# Mutations in a nanobody against a cytochrome C biogenesis protein

The target was the cytochrome C biogenesis protein from Veronia.

Target sequence: MAKNTLPSDSEKFAVVFTTYSDDAMGKLLIHTLLEEKWAACIQVYPVQSFYNWQGEIQSDDEKLVLIKTRRALFDGLCARILSLHSYEVPEIVMLPVMDGAADYLEWIKTNCRQA

Starting nanobody, numbered sequentially along the chain: QVQLQESGGGLVQAGGSLRLSCVASGRGIILRQWVWFRQAPGKERKFVAAIVGEFIIYAESVKGRFTISRDNAKNTVHLQMNSLKPEDTAVYYCHSFIEEVLQQYWGKGTQVTVSS

Computed backbone of the complex, before any changes:
Amino acid sequence: MAKNTLPSDSEKFAVVFTTYSDDAMGKLLIHTLLEEKWAACIQVYPVQSFYNWQGEIQSDDEKLVLIKTRRALFDGLCARILSLHSYEVPEIVMLPVMDGAADYLEWIKTNCRQA
Amino acid sequence: QVQLQESGGGLVQAGGSLRLSCVASGRGIILRQWVWFRQAPGKERKFVAAIVGEFIIYAESVKGRFTISRDNAKNTVHLQMNSLKPEDTAVYYCHSFIEEVLQQYWGKGTQVTVSS
């Protein structure tokens, strides 16, 4: 099969990161994103976050959320997360997937909404 | 166009109950997601309860006291709030999302005030 990386942005993939601290809000986010097919898979890791806020270093226990999705969906996914998230400025960052096992990438494609 | 309208707010003493309703108006809609948020003065908006497809999710602070339910025939979601506490004082907002048009909708909110 010819590799179609150059001409097709529709075949590009991403891992999108966000965080939450409240488990109920996290369940809302995760179920919403999967039910509406913004994501094929969501993985969650406990993390300790450190950051500057209002001139002081803060520390929080949070969950880091890894969202496996199609790159073309990022704008809609980001808007959906913002509509639900309790933080006024939530962390939402996209990392491109540069390559992956073909069957796994196809699985992401078939389990996400069309852009 | 879909519009959401909350009702049922008011003043109640601690330990009391209120039942909020949110009615969706629009043609031929079936909403599969209903979310209640609340916002106290000077604080960030917080999640309260949701129906997402067949799943029901509650914030920890309201579990056992609040019950969310829906009536699809009337395009309405309800929030039964029992054993109310002063900490529940807030404006309560109804929120939904329609996948087919990728649009989110918010009500204007209804005030709930719980006096001690």

All structures and binding effects here were computed estimates, awaiting experimental confirmation.

## 1. F55→I and H95→L

Modelling placed the variant with F55→I in CDR2 and H95→L in CDR3 level with the starting design, which remained the incumbent. Isoleucine rested against target H31 as phenylalanine had, suggesting that this contact did not require a ring. Leucine gave up the histidine's hydrogen bond to target R80 and only grazed S83. Binder Q104 gained a hydrogen bond to target S83, possibly offsetting that loss.

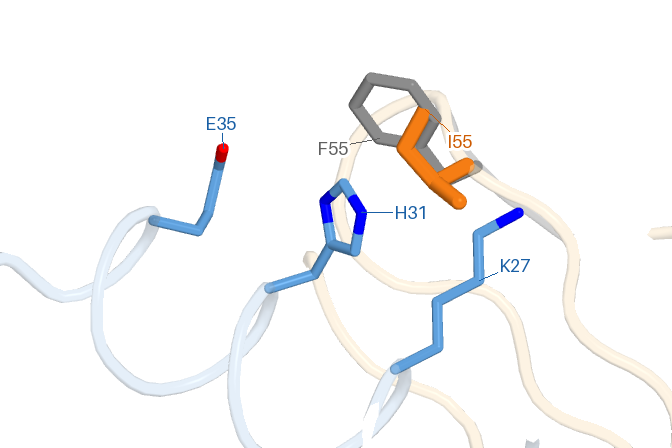
F55→I beside target K27, H31 and E35, with the old side chain gray, the new one orange and target residues blue. Dashes in these pictures mark polar contacts in a single prediction; the text counts only contacts that most of the models share.

## 2. F55→Y

The F55→Y variant was predicted to bind about as tightly as the incumbent and was not kept. Both rings lay against target H31, and the hydroxyl added to this CDR2 side chain brought no evident new interaction.

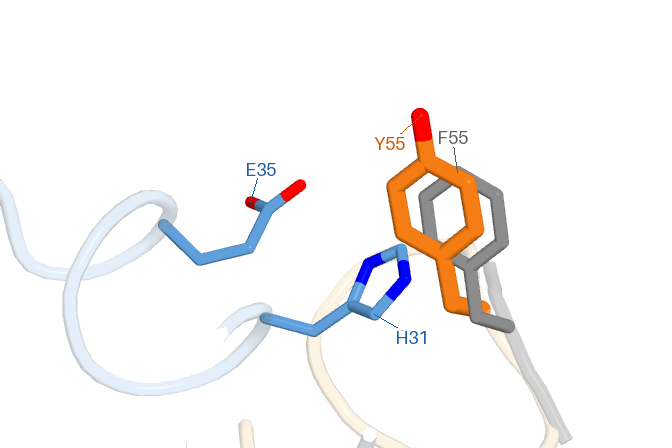
F55→Y with target H31 and E35.

## 3. I57→E

With I57→E in CDR2, predicted affinity increased, and the variant became the incumbent. Isoleucine had touched target K27, L28 and H31. Glutamate packed against A24 and L28 and formed a salt bridge with K27, so the gain plausibly came from pairing with the lysine's charge while keeping some nonpolar contact.

The pose also shifted, which may have contributed. Binder A50 met target L28 as binder V35 left it, and binder F37 moved from target L84 to S86. Binder Q33 exchanged its hydrogen bond to target T32 for one to the S83 backbone.

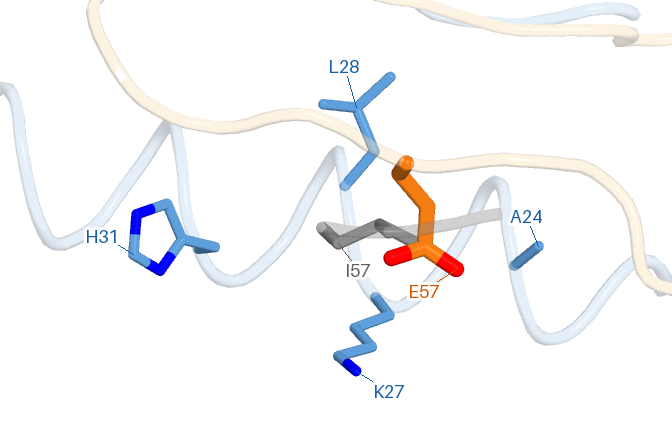
I57→E with target A24, K27, L28 and H31.

## 4. Q33→V and Q104→W

When Q33→V in CDR1 and Q104→W in CDR3 were introduced, modelled binding held steady, and neither was carried forward. Valine lost the glutamine's hydrogen bonds to target R80 and the S83 backbone and lay against E36 instead. Tryptophan spread across target A79, R80 and S83, where glutamine had touched only S83.

In the shifted pose, binder R32 also formed a salt bridge with target E35. The added contacts may have balanced the lost hydrogen bonds, though the two mutations could not be judged separately.

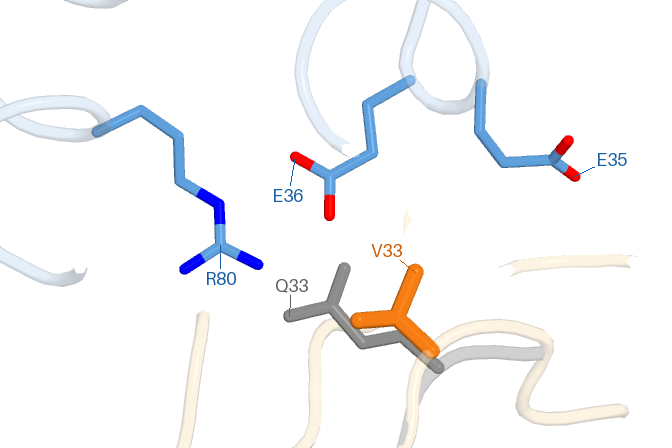
Q33→V with target E35, E36 and R80, the old binder superimposed on the new pose.

## 5. V35→Y and F55→L

The calculation put V35→Y in CDR1 with F55→L in CDR2 far below the incumbent. No reliable pose emerged, so new contacts could not be read. In the incumbent, binder V35 only brushed target L84, while binder F55 covered target K27, L28 and H31. Tyrosine may have been too bulky for the valine's place, or leucine may have covered the ring's patch less well.

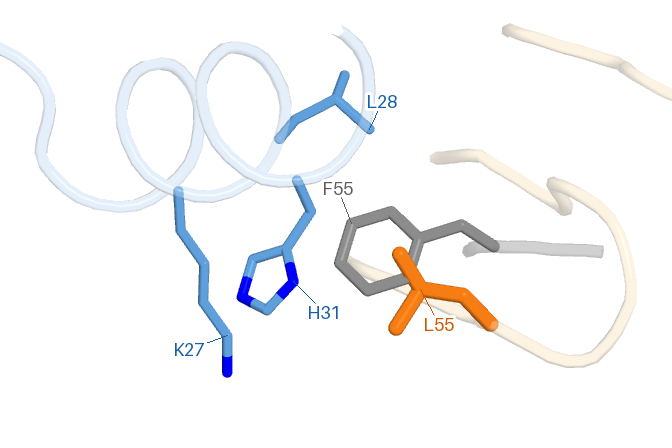
F55→L with target K27, L28 and H31.

## 6. L102→D

The variant with L102→D in CDR3 was predicted to bind less tightly than the incumbent. Leucine had rested on target G76 and A79, whereas aspartate formed a salt bridge with target R113. The pose moved, pairing binder R32 with target E35 but costing binder Q33 its hydrogen bond to the target S83 backbone.

The new charge pairs apparently did not repay what was lost. A glycine and alanine surface offers a charged group little in exchange for the water it must shed.

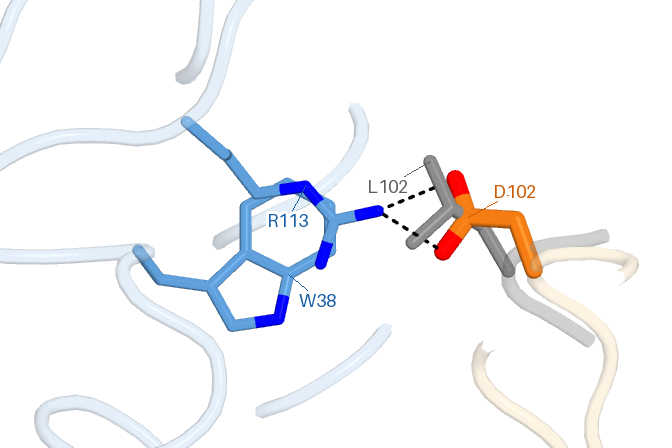
L102→D with target W38 and R113, the old binder superimposed on the new pose.

## 7. A50→P and F55→L

Computed affinity fell sharply with A50→P and F55→L, both in CDR2, and the complex could not be modelled with confidence. Binder A50 had sat against target L28, which binder F55 also touched. Proline restricts the backbone and removes an amide hydrogen, so it may have distorted the start of CDR2, although the leucine could have shared the blame.

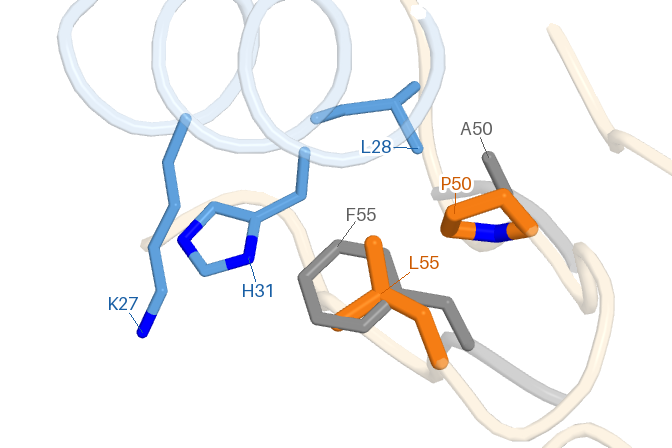
F55→L and A50→P with target K27, L28 and H31.

## 8. H95→E

Introducing H95→E in CDR3 gave looser predicted binding. Histidine had packed against target S83 and hydrogen-bonded to its backbone, while glutamate scarcely reached that residue. Binder Q33 also lost its hydrogen bonds to target R80 and S83, although binder Q104 gained one to the S83 backbone.

Leucine had been tolerated here in variant 1, in the earlier pose and with a second mutation. The cost may therefore have come from an unpaired charge as much as from losing histidine.

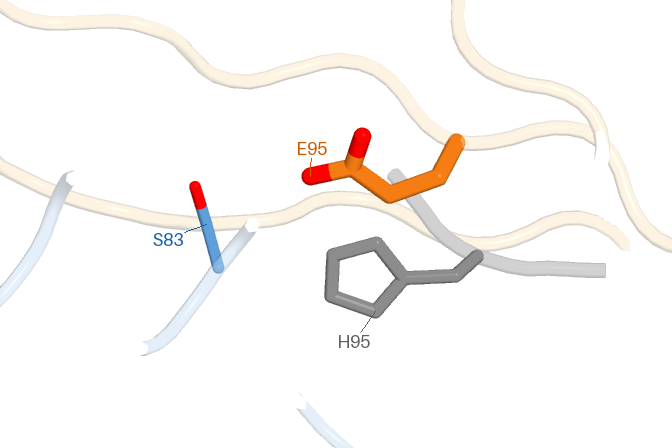
H95→E with target S83.

## 9. F55→N and F97→R

Modelling ranked F55→N in CDR2 with F97→R in CDR3 far beneath the incumbent and gave no trustworthy pose. Binder F55 had covered target K27, L28 and H31, and binder F97 had covered target A79, R80 and S83. Polar replacements probably weakened packing on both helices at once, and the arginine may also have been repelled by target R80.

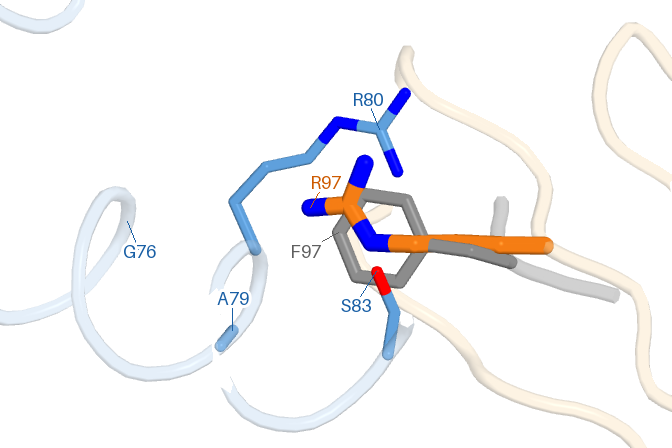
F97→R with target G76, A79, R80 and S83.

## 10. V35→P and L102→G

The variant carrying V35→P in CDR1 and L102→G in CDR3 was expected to bind far less tightly than the incumbent, and its placement was uncertain. Binder V35 had made only marginal contact with target L84, so any harm from proline more likely involved the nanobody's own backbone. Glycine removed the side chain that had lain on target G76 and A79, and may also have loosened the loop.

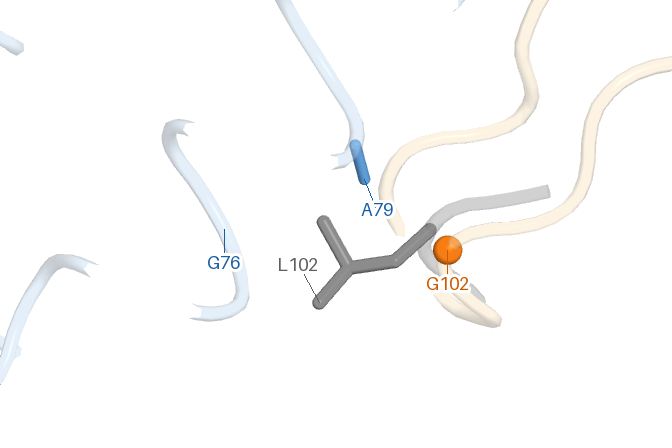
L102→G with target G76 and A79, the variant superimposed on the earlier design's pose.

## 11. F97→I and L102→N

Predicted affinity dropped steeply with F97→I and L102→N, both in CDR3. No dependable structure of the complex resulted. Between them, the original side chains had covered target G76, A79, R80 and S83. A smaller branched residue and a polar amide probably fitted that helix face poorly, but their separate effects were unresolved.

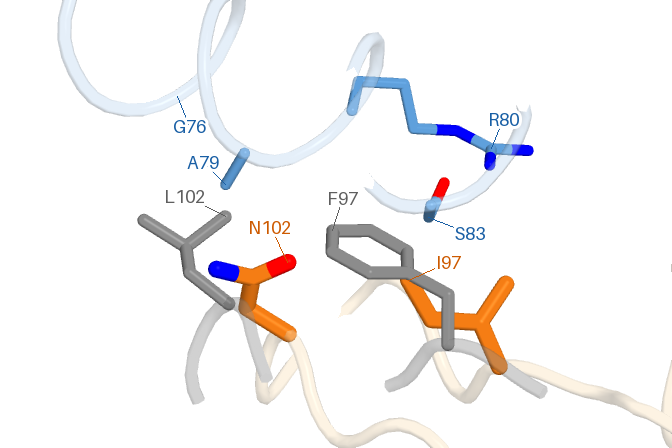
F97→I and L102→N with target G76, A79, R80 and S83.

## 12. A50→I and F55→Y

When A50→I and F55→Y were introduced into CDR2, modelled binding became much looser, with no convincing pose. Both original residues had touched target L28. Tyrosine alone had been neutral in variant 2, albeit before the pose shifted, so suspicion fell on isoleucine, which may not have fitted where alanine's methyl group met the target.

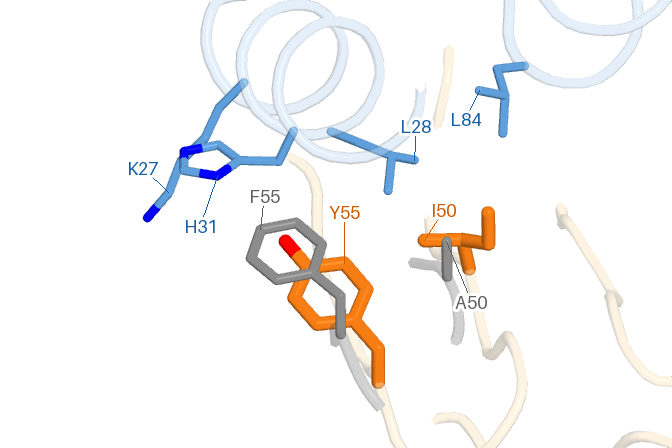
F55→Y and A50→I with target K27, L28, H31 and L84.

## 13. A50→R

The prediction for A50→R in CDR2 placed it far below the incumbent. This mutation alone was enough to leave the nanobody without a credible pose. A long, charged side chain had replaced a methyl group resting on hydrophobic target L28. Together with the proline and isoleucine variants, this suggested a tight space suited to a small residue.

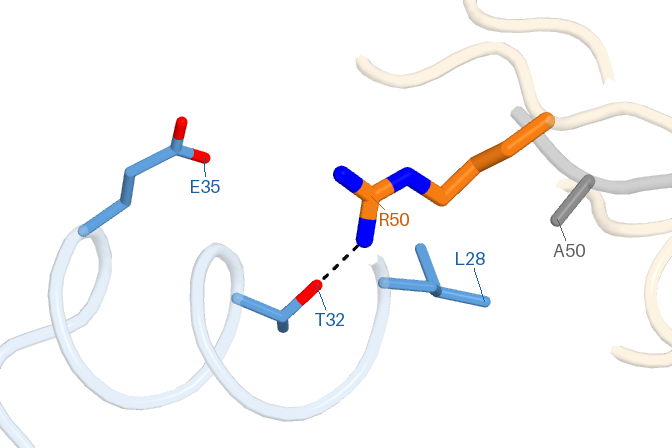
A50→R with target L28, T32 and E35.

## 14. Q33→D and L102→Y

The variant with Q33→D in CDR1 and L102→Y in CDR3 was predicted to bind more tightly and became the incumbent, with E57 retained. Aspartate traded the glutamine's hydrogen bonds to target R80 and the S83 backbone for a salt bridge with R80, despite lying near the like charge of target E36.

Tyrosine kept the leucine's contacts with target G76 and A79 and extended to D75, while binder Q104 gained a hydrogen bond to the target A79 backbone. Either the charge pair or the broader packing could have supplied the gain.

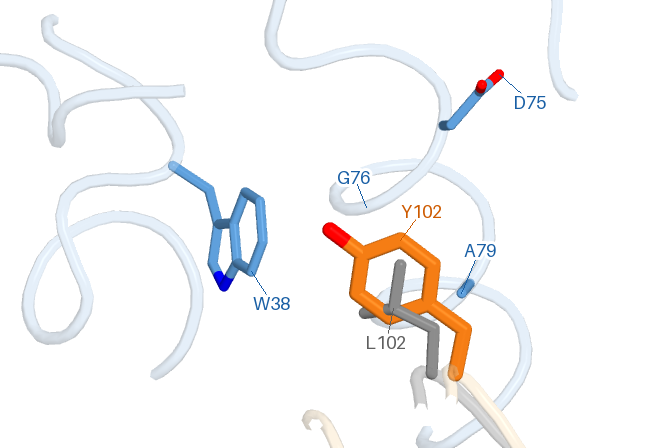
L102→Y with target W38, D75, G76 and A79.

## 15. F55→Y and Y102→L

Computed affinity increased with F55→Y in CDR2 and the reversion Y102→L in CDR3, and both were carried forward. Binder Y55 touched target L28 and H31 but no longer K27. Leucine kept target G76 and A79 and gave up D75, and binder Q104 lost its hydrogen bond to target A79.

These losses did not explain the improvement. The result did show that tyrosine at 102 was dispensable in this setting, hinting that binder D33 had mattered in variant 14.

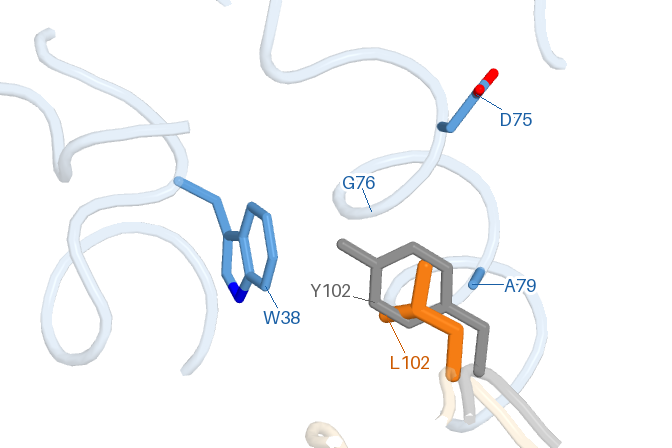
Y102→L with target W38, D75, G76 and A79.

## 16. V35→H and A50→L

Introducing V35→H in CDR1 and A50→L in CDR2 gave far looser predicted binding, and the incumbent stood. The variant could not be placed reliably on the target. Binder V35 had just skimmed target S83 and L84, and binder A50 had rested on target L28. Both replacements were larger, making crowding plausible at either site.

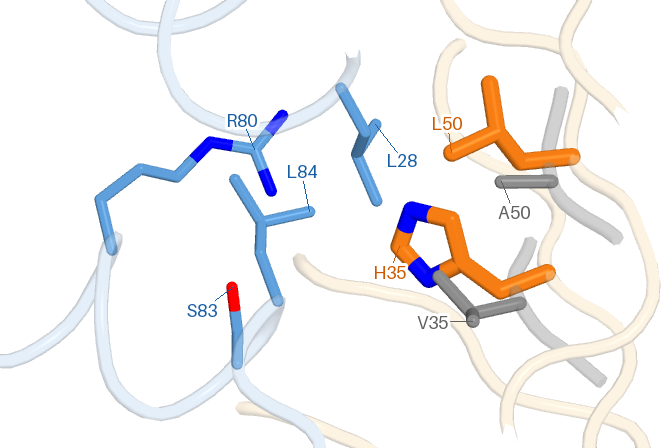
V35→H and A50→L with target L28, R80, S83 and L84.

## The final design and what the predictions favored

Variant 15 was the best overall, differing from the start by Q33→D, F55→Y and I57→E. Its predicted binding was far better than the starting design's, and its interface was modelled with confidence.

Final sequence: QVQLQESGGGLVQAGGSLRLSCVASGRGIILRDWVWFRQAPGKERKFVAAIVGEYIEYAESVKGRFTISRDNAKNTVHLQMNSLKPEDTAVYYCHSFIEEVLQQYWGKGTQVTVSS

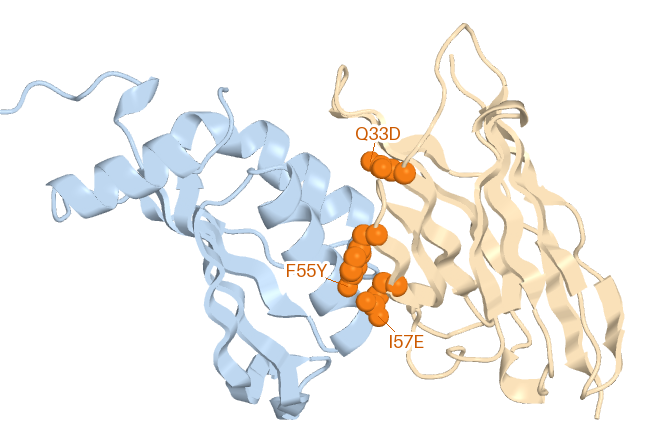
The whole final complex, with the target pale blue, the binder pale orange and side chains that differ from the start as orange spheres.

The predictions favored nonpolar and aromatic cover over two target helices. On one, binder F47, A50, V52 and Y55 gathered around target L28. On the other, binder F97 and L102 covered target G76, A79, R80 and S83, while binder H95 hydrogen-bonded to the S83 backbone and Q104 packed alongside. Framework F37 met the adjoining target loop at H85 and S86.

Acidic side chains were favored at binder 57, near target K27, and probably at binder 33, opposite target R80. Only I57→E helped as a single mutation, and in the final model it packed against K27 without the earlier salt bridge. Binder R45 and E99 paired with target E88 and R113, respectively, but were never varied.

The predictions disfavored acids at binder 95 and 102, even where a salt bridge formed. Every variant that altered binder V35, A50 or F97 fared far worse, although only A50 was changed alone. The safest pattern was a small residue at 50, valine at 35, an aromatic ring at 97 and leucine or tyrosine at 102, with neither extra bulk nor proline at 35 or 50.